The target was small ribosomal subunit protein bS16 from the Parcubacteria group.

Target sequence: MLVIRLQRIGKKHQAVFRIVLQDSRWKPQGKALEMLGFYNPHSKEKQIQTERVKFWISKGAQPSPTLHNMFVDAGIVTGEKVKHWQPKKGQAGKAKTEAKAEPVKEKIVAEASPAEVAS

Starting minibinder sequence: PSEQDIRESRIMAVFLASMLIVELMEDLEKFGIPADKYVADVAKYAYLVEQGFKYGDEAFAGYSLDELQTMVDEQYDLIDEMEEHLANN

Modelled complex:
């Protein structure tokens, strides 16, 4: 089965994210069957080979859930957004979220609280 | 470049790195490779991806530029670790 996934190249200061077509049995940092695009967040350069992406999807290639959602937002694919990876019940006790209030989101909206919890 | 340009670049770097981290976790699970040690960090970045798709750059409004840079550095280290974990299994 063919998949479309992200692949990072470069180092921390020059990371570029490629969109690649691979065999689903291959490791993600391995060879790509075809490069379908890239995004360089540092230079803001991007290229998405829209027609090649559409072609491979029509042949049954599966984009990763996060890339699928990006393609929906970009108008490259039609359909509903999907859920990306979520922790499963019982998969990891350390990742239980019932005790963690979405701290990133809540801290953003609760600016007046940091002094109260500053220990 | 302006401070706002740099900030937007950092937000996009955090968002793309978060997407890749989520994909690497999906890959570890697909190959049956134990990945319990990454679950807490990946859950955090999965949440940021969800928020970024929903709110765009506003999802990151509570982070300073220094915090965004620290997060990107931590994300890139995590990506290196997860990629090595995949390669060695």
């Amino acid at each position: 089965m063919l998949v479309i996934r992200l692949q990072r190249i470069g180092k921390k200061h020059q990371a570029v994210f490629r969109i690649v077509l691979q065999d689903s049995r291959w490791k993600p940092q391995g060879k790509a069957l075809e490069m379908l695009g890239f995004y360089n967040p540092h230079s803001k350069e991007k290229q998405i080979q829209t027609e090649r992406v559409k072609f491979w999807i029509s042949k049954g290639a599966q984009p990763s859930p996060t890339l699928h959602n990006m393609f929906v937002d970009a108008g490259i694919v039609t359909g509903e957004k999907v859920k990306h990876w979520q922790p499963k019940k019982g998969q990891a006790g350390k990742a239980k979220t019932e005790a963690k209030a979405e701290p990133v989101k809540e801290k953003i909206v609760a600016e007046a609280s940091p002094a109260e919890v500053a220990s | 470049p302006s401070e706002q340009d740099i900030r937007e670049s950092r937000i996009m770097a955090v968002f793309l790195a978060s997407m890749l981290i989520v994909e690497l976790m999906e890959d570890l699970e697909k190959f049956g490779i134990p990945a319990d040690k990454y679950v807490a960090d990946v859950a955090k970045y999965a949440y940021l991806v969800e928020q970024g798709f929903k709110y765009g750059d506003e999802a990151f409004a509570g982070y300073s530029l220094d915090e965004l840079q620290t997060m990107v550095d931590e994300q890139y280290d995590l990506i290196d670790e997860m990629e090595e974990h995949l390669a060695n299994n």

All structures here were computed rather than measured, so every effect on binding is a prediction.

The first step put glutamine in place of the binder's Glu23 and methionine in place of Phe53, and predicted binding was about the same. In helix 1, Gln23 kept the hydrogen bonds to the target's Ser64 and Leu6 backbone but lost the one to Thr66. In helix 2, Met53 covered the same target patch as phenylalanine: Thr66, Asn69 and Met70. Neither the charge nor the ring seemed essential, and the starting sequence remained the working design.

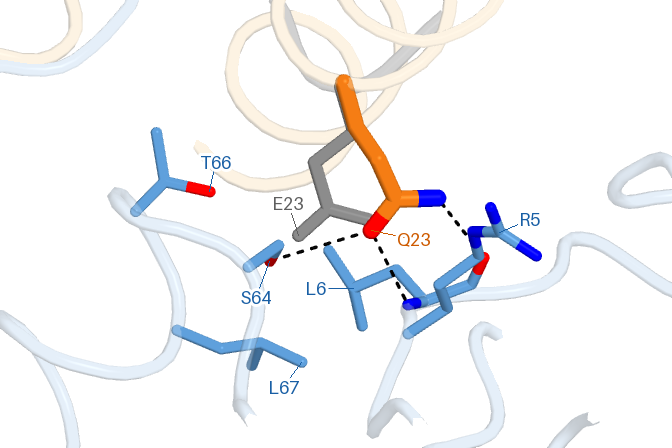
Glutamine (orange) in place of the binder's Glu23 (gray), with target residues Arg5, Leu6, Ser64 and Thr66 in blue. Each close-up shows one of several predicted models, with close polar atoms joined by dashes; the text goes by what most predictions agree on, which may be fewer bonds.

With phenylalanine in place of Leu16, isoleucine in place of Leu24 and leucine in place of Glu83, predicted binding was weaker. Phe16 additionally reached the target's Leu6 and Thr66, but Ile24 lost target Pro28, and Leu83, in helix 3, could not keep the salt bridge to target Arg8. The binder also shifted, breaking the salt bridges from its Asp5 and Glu8 to target Lys44. Lost charge pairing may have outweighed the added packing, and the swaps were dropped.

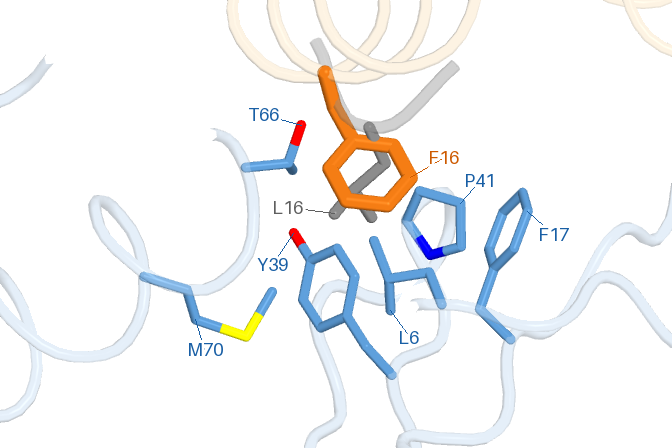
Phenylalanine in place of Leu16, among the target's Leu6, Phe17, Tyr39, Pro41 and Thr66.

Lysine in place of Glu26, histidine in place of Phe53 and phenylalanine in place of Tyr63 weakened predicted binding and were discarded. Glu26 had rested against the target's Trp85 and hydrogen-bonded to its backbone; lysine gave up both and bonded to the His84 backbone instead. His53 lost target Thr66 while gaining a backbone hydrogen bond to Lys81, and loop residue 63 had no lasting contact either way. A looser hold around Trp85 was one plausible cause.

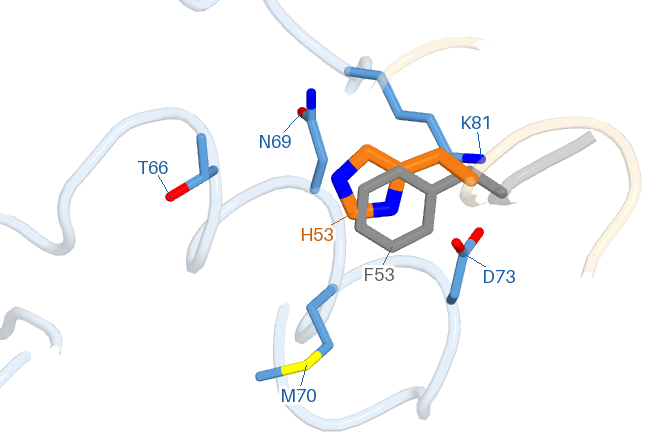
Histidine in place of Phe53, beside the target's Thr66, Asn69, Met70 and Lys81.

Next came glutamate in place of Asp27, methionine in place of Phe53 and glutamate in place of Ala87, and predicted binding was stronger. Glu27 preserved the salt bridge to target Arg5, and Met53 preserved the ring's contacts. Near the end of helix 3, Glu87 hydrogen-bonded to target Gln29, which alanine had only grazed. The longer acids may have reached their polar partners more comfortably, though no swap was tested alone. All three entered the working design.

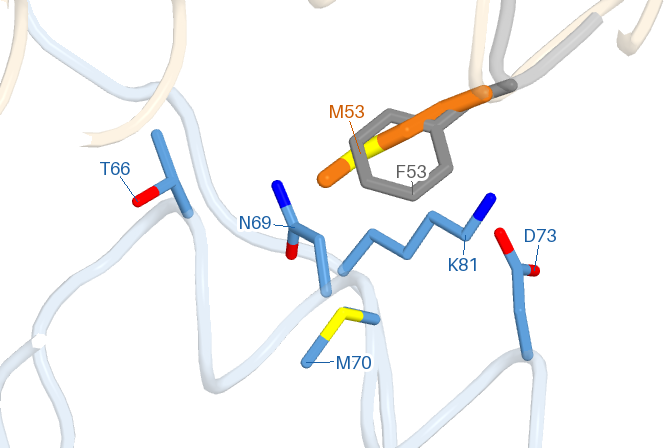
Methionine in place of Phe53, beside the target's Thr66, Asn69 and Met70.

Glutamine in place of Glu29, isoleucine in place of Lys30 and asparagine in place of Leu86 made predicted binding much weaker. The original residues had supplied hydrogen bonds to the target's Trp85 and Ser24 backbone, and nonpolar contact with its Pro28. The variant could not be placed reliably on the target, so which of these mattered was unclear. It was set aside.

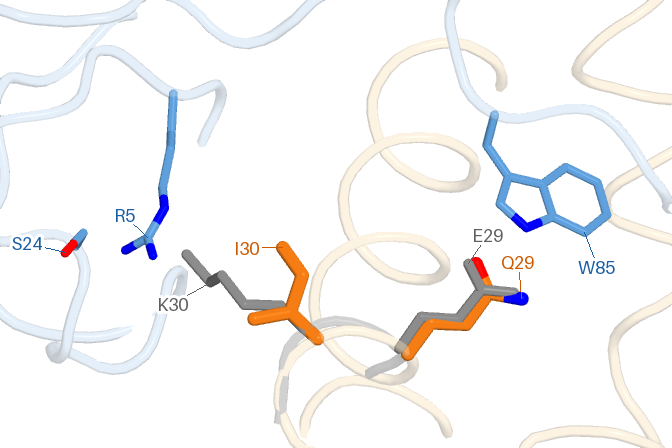
Isoleucine in place of Lys30 and glutamine in place of Glu29, overlaid on the earlier design's pose near target Arg5, Ser24 and Trp85.

The following step tried tryptophan in place of Met12, tyrosine in place of Ala17 and threonine in place of Lys30; predicted binding was much weaker. Along helix 1, Trp12 added contact with target Lys44 and Tyr17 settled against target Phe17, while Thr30 lost the hydrogen bond to the target's Ser24 backbone. Removal of Lys30 was shared with the previous step, making it a suspect despite its closeness to the target's positive Arg5, but the bulky rings could also have contributed. Nothing was kept.

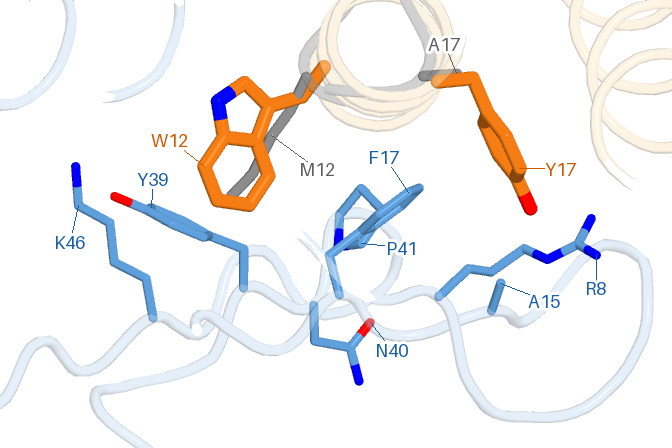
Tryptophan in place of Met12 and tyrosine in place of Ala17, near the target's Phe17, Tyr39 and Pro41.

Valine in place of Leu24, arginine in place of Met25 and isoleucine in place of Ala43 gave weaker predicted binding. The shorter Val24 no longer reached target Pro28. Arg25 and Ile43 both lay against target Trp85, but the binder moved, and its Val22, Glu26 and Glu29 each lost an interaction with that residue. The larger side chains may have disturbed the fit around the tryptophan. The working design stayed as it was.

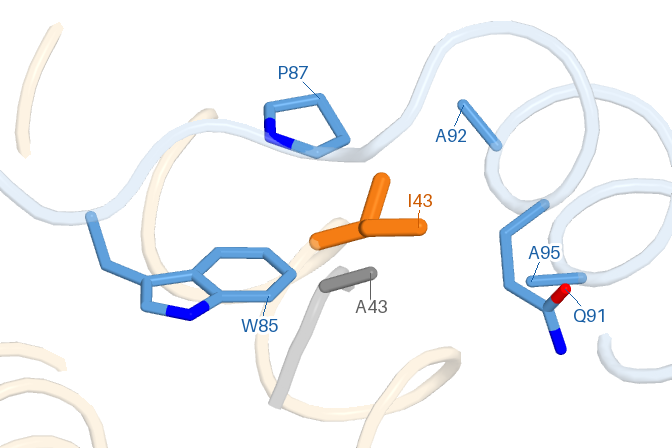
Isoleucine in place of Ala43, near the target's Trp85 and Pro87.

With aspartate in place of Glu26 and arginine in place of Tyr47, predicted binding was essentially unchanged. Asp26 still touched the target's Trp85, though it lost Pro65 and the hydrogen bond to the Trp85 backbone, suggesting that those were dispensable. Arg47 merely brushed target Pro114, where tyrosine had had no stable partner. Neither swap was carried forward.

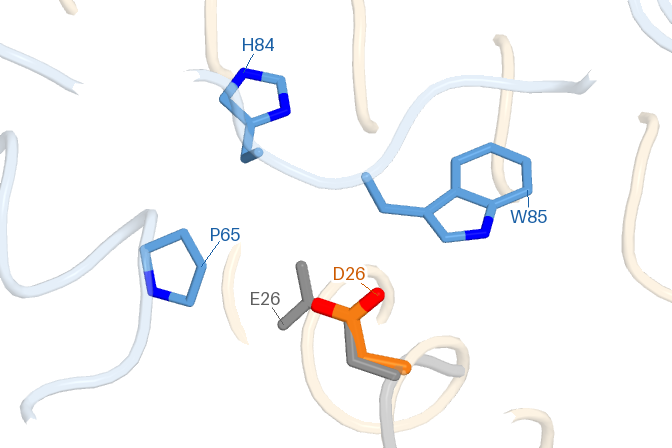
Aspartate in place of Glu26, with the target's Pro65, His84 and Trp85.

Phenylalanine in place of Leu20, isoleucine in place of Glu26 and phenylalanine in place of Tyr47 left predicted binding weaker. Phe20 added target Gln7, and Phe47 found target Lys105 and Ile108. Ile26 retained its packing without the hydrogen bond, while elsewhere the binder lost contacts with target Pro28, Pro87 and Thr66. The new hydrophobic contacts apparently did not repay the disturbance, and the swaps were dropped.

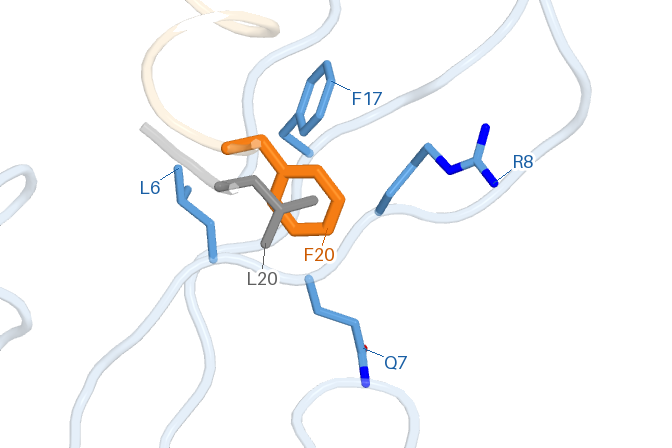
Phenylalanine in place of Leu20, among the target's Leu6, Gln7, Arg8 and Phe17.

When the binder carried glutamine in place of Glu8 and isoleucine in place of Leu24, predicted binding was much weaker. Residue 8's salt bridge to target Lys44 became a neutral hydrogen bond, Ile24 again lost target Pro28, and binder Lys30 lost its bond to target Ser24. Either swap could have been responsible, and neither was kept. Isoleucine and valine both branch close to the backbone, which may have suited helical position 24 less well than leucine did.

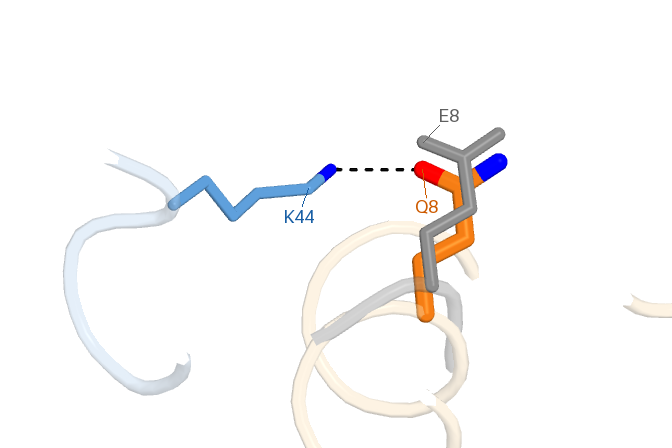
Glutamine in place of Glu8, beside the target's Lys44.

Glutamate in place of Asp5 and glutamine in place of Glu23 made little difference to predicted binding and were not adopted. Glu5 gave up the salt bridge to target Lys44, and Gln23 again held the target's Leu6 and Ser64 without bonding to Thr66. Binder Leu24 also slipped off target Pro28 at no evident cost, so losing that contact probably did not by itself explain the earlier results at position 24.

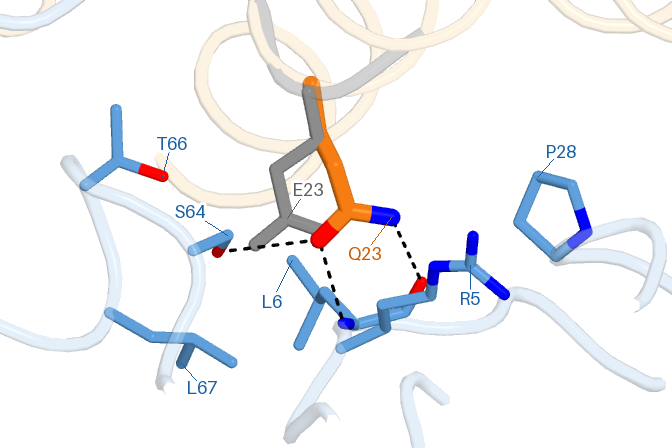
Glutamine in place of Glu23, with the target's Arg5, Leu6, Ser64 and Thr66.

Proline in place of Met25 and valine in place of Tyr63 made predicted binding stronger, and both joined the working design. Pro25 stayed against target Trp85, whereas Val63 let go of target Glu102 and Pro103. The binder shifted, bringing its Met12 onto target Asn40 and giving its Glu23 packing and a hydrogen bond at the target's Thr66 backbone, although Met19 and Leu20 shed some contacts. Proline usually disrupts a helix, but here it may have let helix 1 settle more favorably.

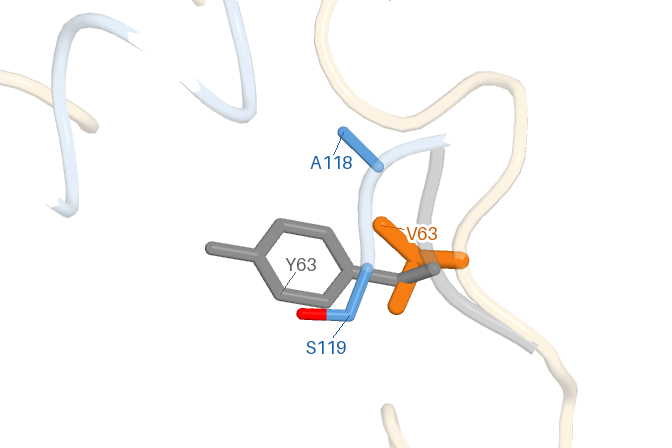
Valine in place of Tyr63, with the old binder overlaid on the new pose and target Ala118 and Ser119 shown.

Then came phenylalanine in place of Leu20, arginine in place of Ala46 and arginine in place of Glu87, with much weaker predicted binding. Phe20 spread from the target's Leu6 onto Gln7, Arg8 and Phe17, and Arg46 bonded to the target's Trp85 backbone. Arg87, however, lost a backbone hydrogen bond to target Lys27, and binder Met19 came away from target Leu67. Added positive charge probably suited this basic surface poorly, and the ring may have crowded helix 1. All three were discarded.

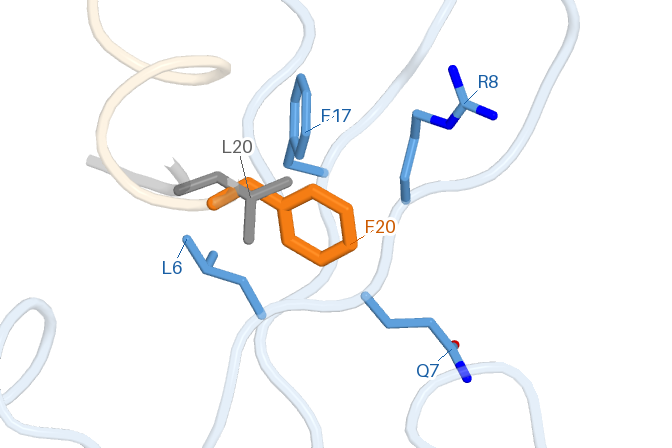
Phenylalanine in place of Leu20, near the target's Leu6, Gln7, Arg8 and Phe17.

With phenylalanine in place of Leu48 and tyrosine in place of Val63, predicted binding held about level, and the working design was retained. Phe48 lost leucine's contact with target Ile108, and neither residue at 63 engaged the target consistently. Both positions looked peripheral, hinting that Pro25 had mattered more than Val63 in the earlier gain.

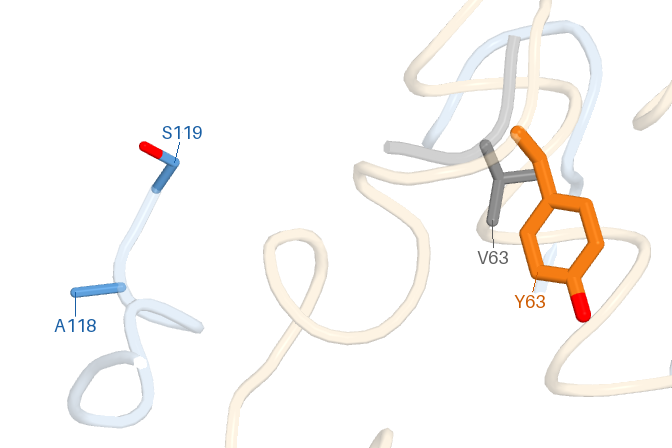
Tyrosine in place of Val63, with the target's Ala118 and Ser119.

Histidine in place of Met19 and threonine in place of Glu83 produced much weaker predicted binding. Flexible Met19 had fitted against the target's Thr66, Leu67 and Met70; the more polar histidine lost Leu67. Thr83 still touched target Gln29 but lost the backbone hydrogen bond to it and the salt bridge to target Arg8. Either the poorer hydrophobic fit or the missing charge could have explained the decline, and neither swap was kept.

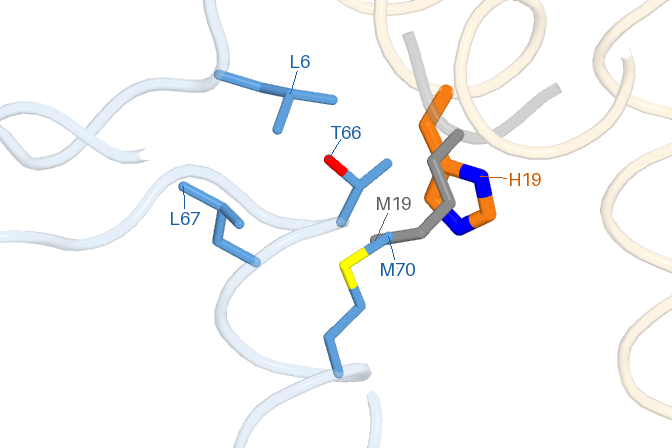
Histidine in place of Met19, among the target's Leu6, Thr66, Leu67 and Met70.

Leucine in place of Glu8 and tryptophan in place of Leu16 weakened predicted binding and were dropped. Leu8 forfeited the salt bridge to target Lys44. Trp16 reached beyond the target's Phe17 and Tyr39 to Leu6, Ile19 and Met70, but binder Met12 lost target Asn40 and Pro41. As with phenylalanine at 16, a larger ring seemed to gain contacts at its neighbors' expense, though the lost acid could have mattered as much.

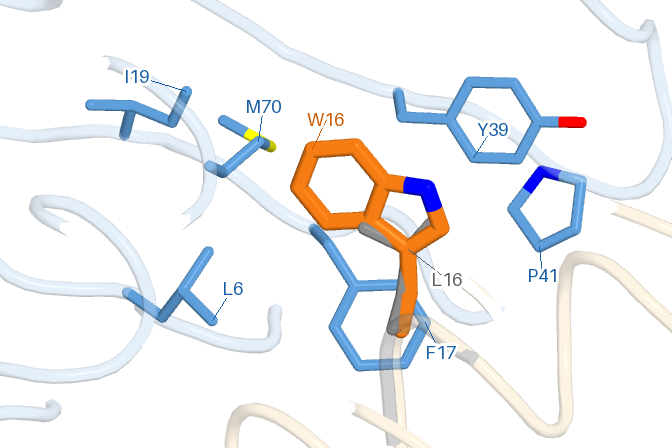
Tryptophan in place of Leu16, among the target's Leu6, Phe17, Ile19, Tyr39 and Met70.

The best design overall carried Pro25, Glu27, Met53, Val63 and Glu87. Its predicted binding was much stronger than that of the starting design, and its interface was modeled with confidence.

Final sequence: PSEQDIRESRIMAVFLASMLIVELPEELEKFGIPADKYVADVAKYAYLVEQGMKYGDEAFAGVSLDELQTMVDEQYDLIDEMEEHLENN

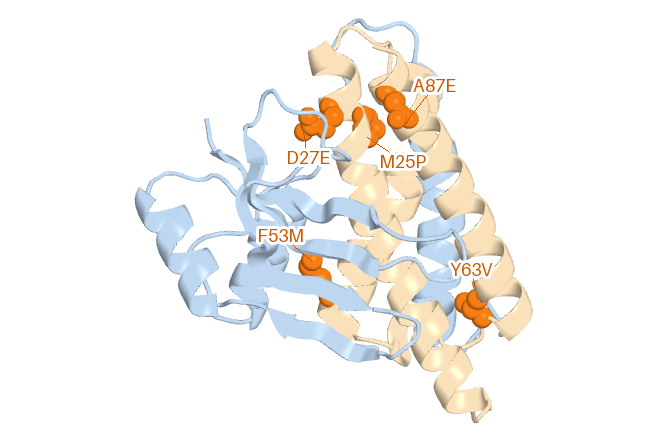
The whole final complex, with the target pale blue, the binder pale orange and side chains that differ from the start as orange spheres.

Taken together, the predictions favored a binder that met the target's basic residues with acids: Glu8 at target Lys44, Glu27 at target Arg5, Asp77 at target Lys12, and Asp80 and Glu83 at target Arg8. They favored medium-sized nonpolar side chains along helix 1, with Met12, Leu16, Met19 and Leu20 covering the target's Pro41, Tyr39, Phe17, Leu67, Met70 and Leu6, helped by Tyr76 from helix 3. Binder position 23 accepted glutamate or glutamine as a hydrogen-bonding partner for target Ser64, and position 53 accepted methionine or phenylalanine against target Met70. The binder's Pro25, Glu26, Glu29, Val39 and Val42 enclosed target Trp85.

The predictions disfavored variants with aromatic rings at binder positions 16 or 20, histidine at 19, arginines at 46 and 87, no acid at 8, 26 or 83, or a replacement for Leu24 or Lys30. Because every swap came with others, these individual preferences remained inferences. Broadly, the predictions favored preserving charge pairing and the existing hydrophobic fit over adding bulk for extra contact.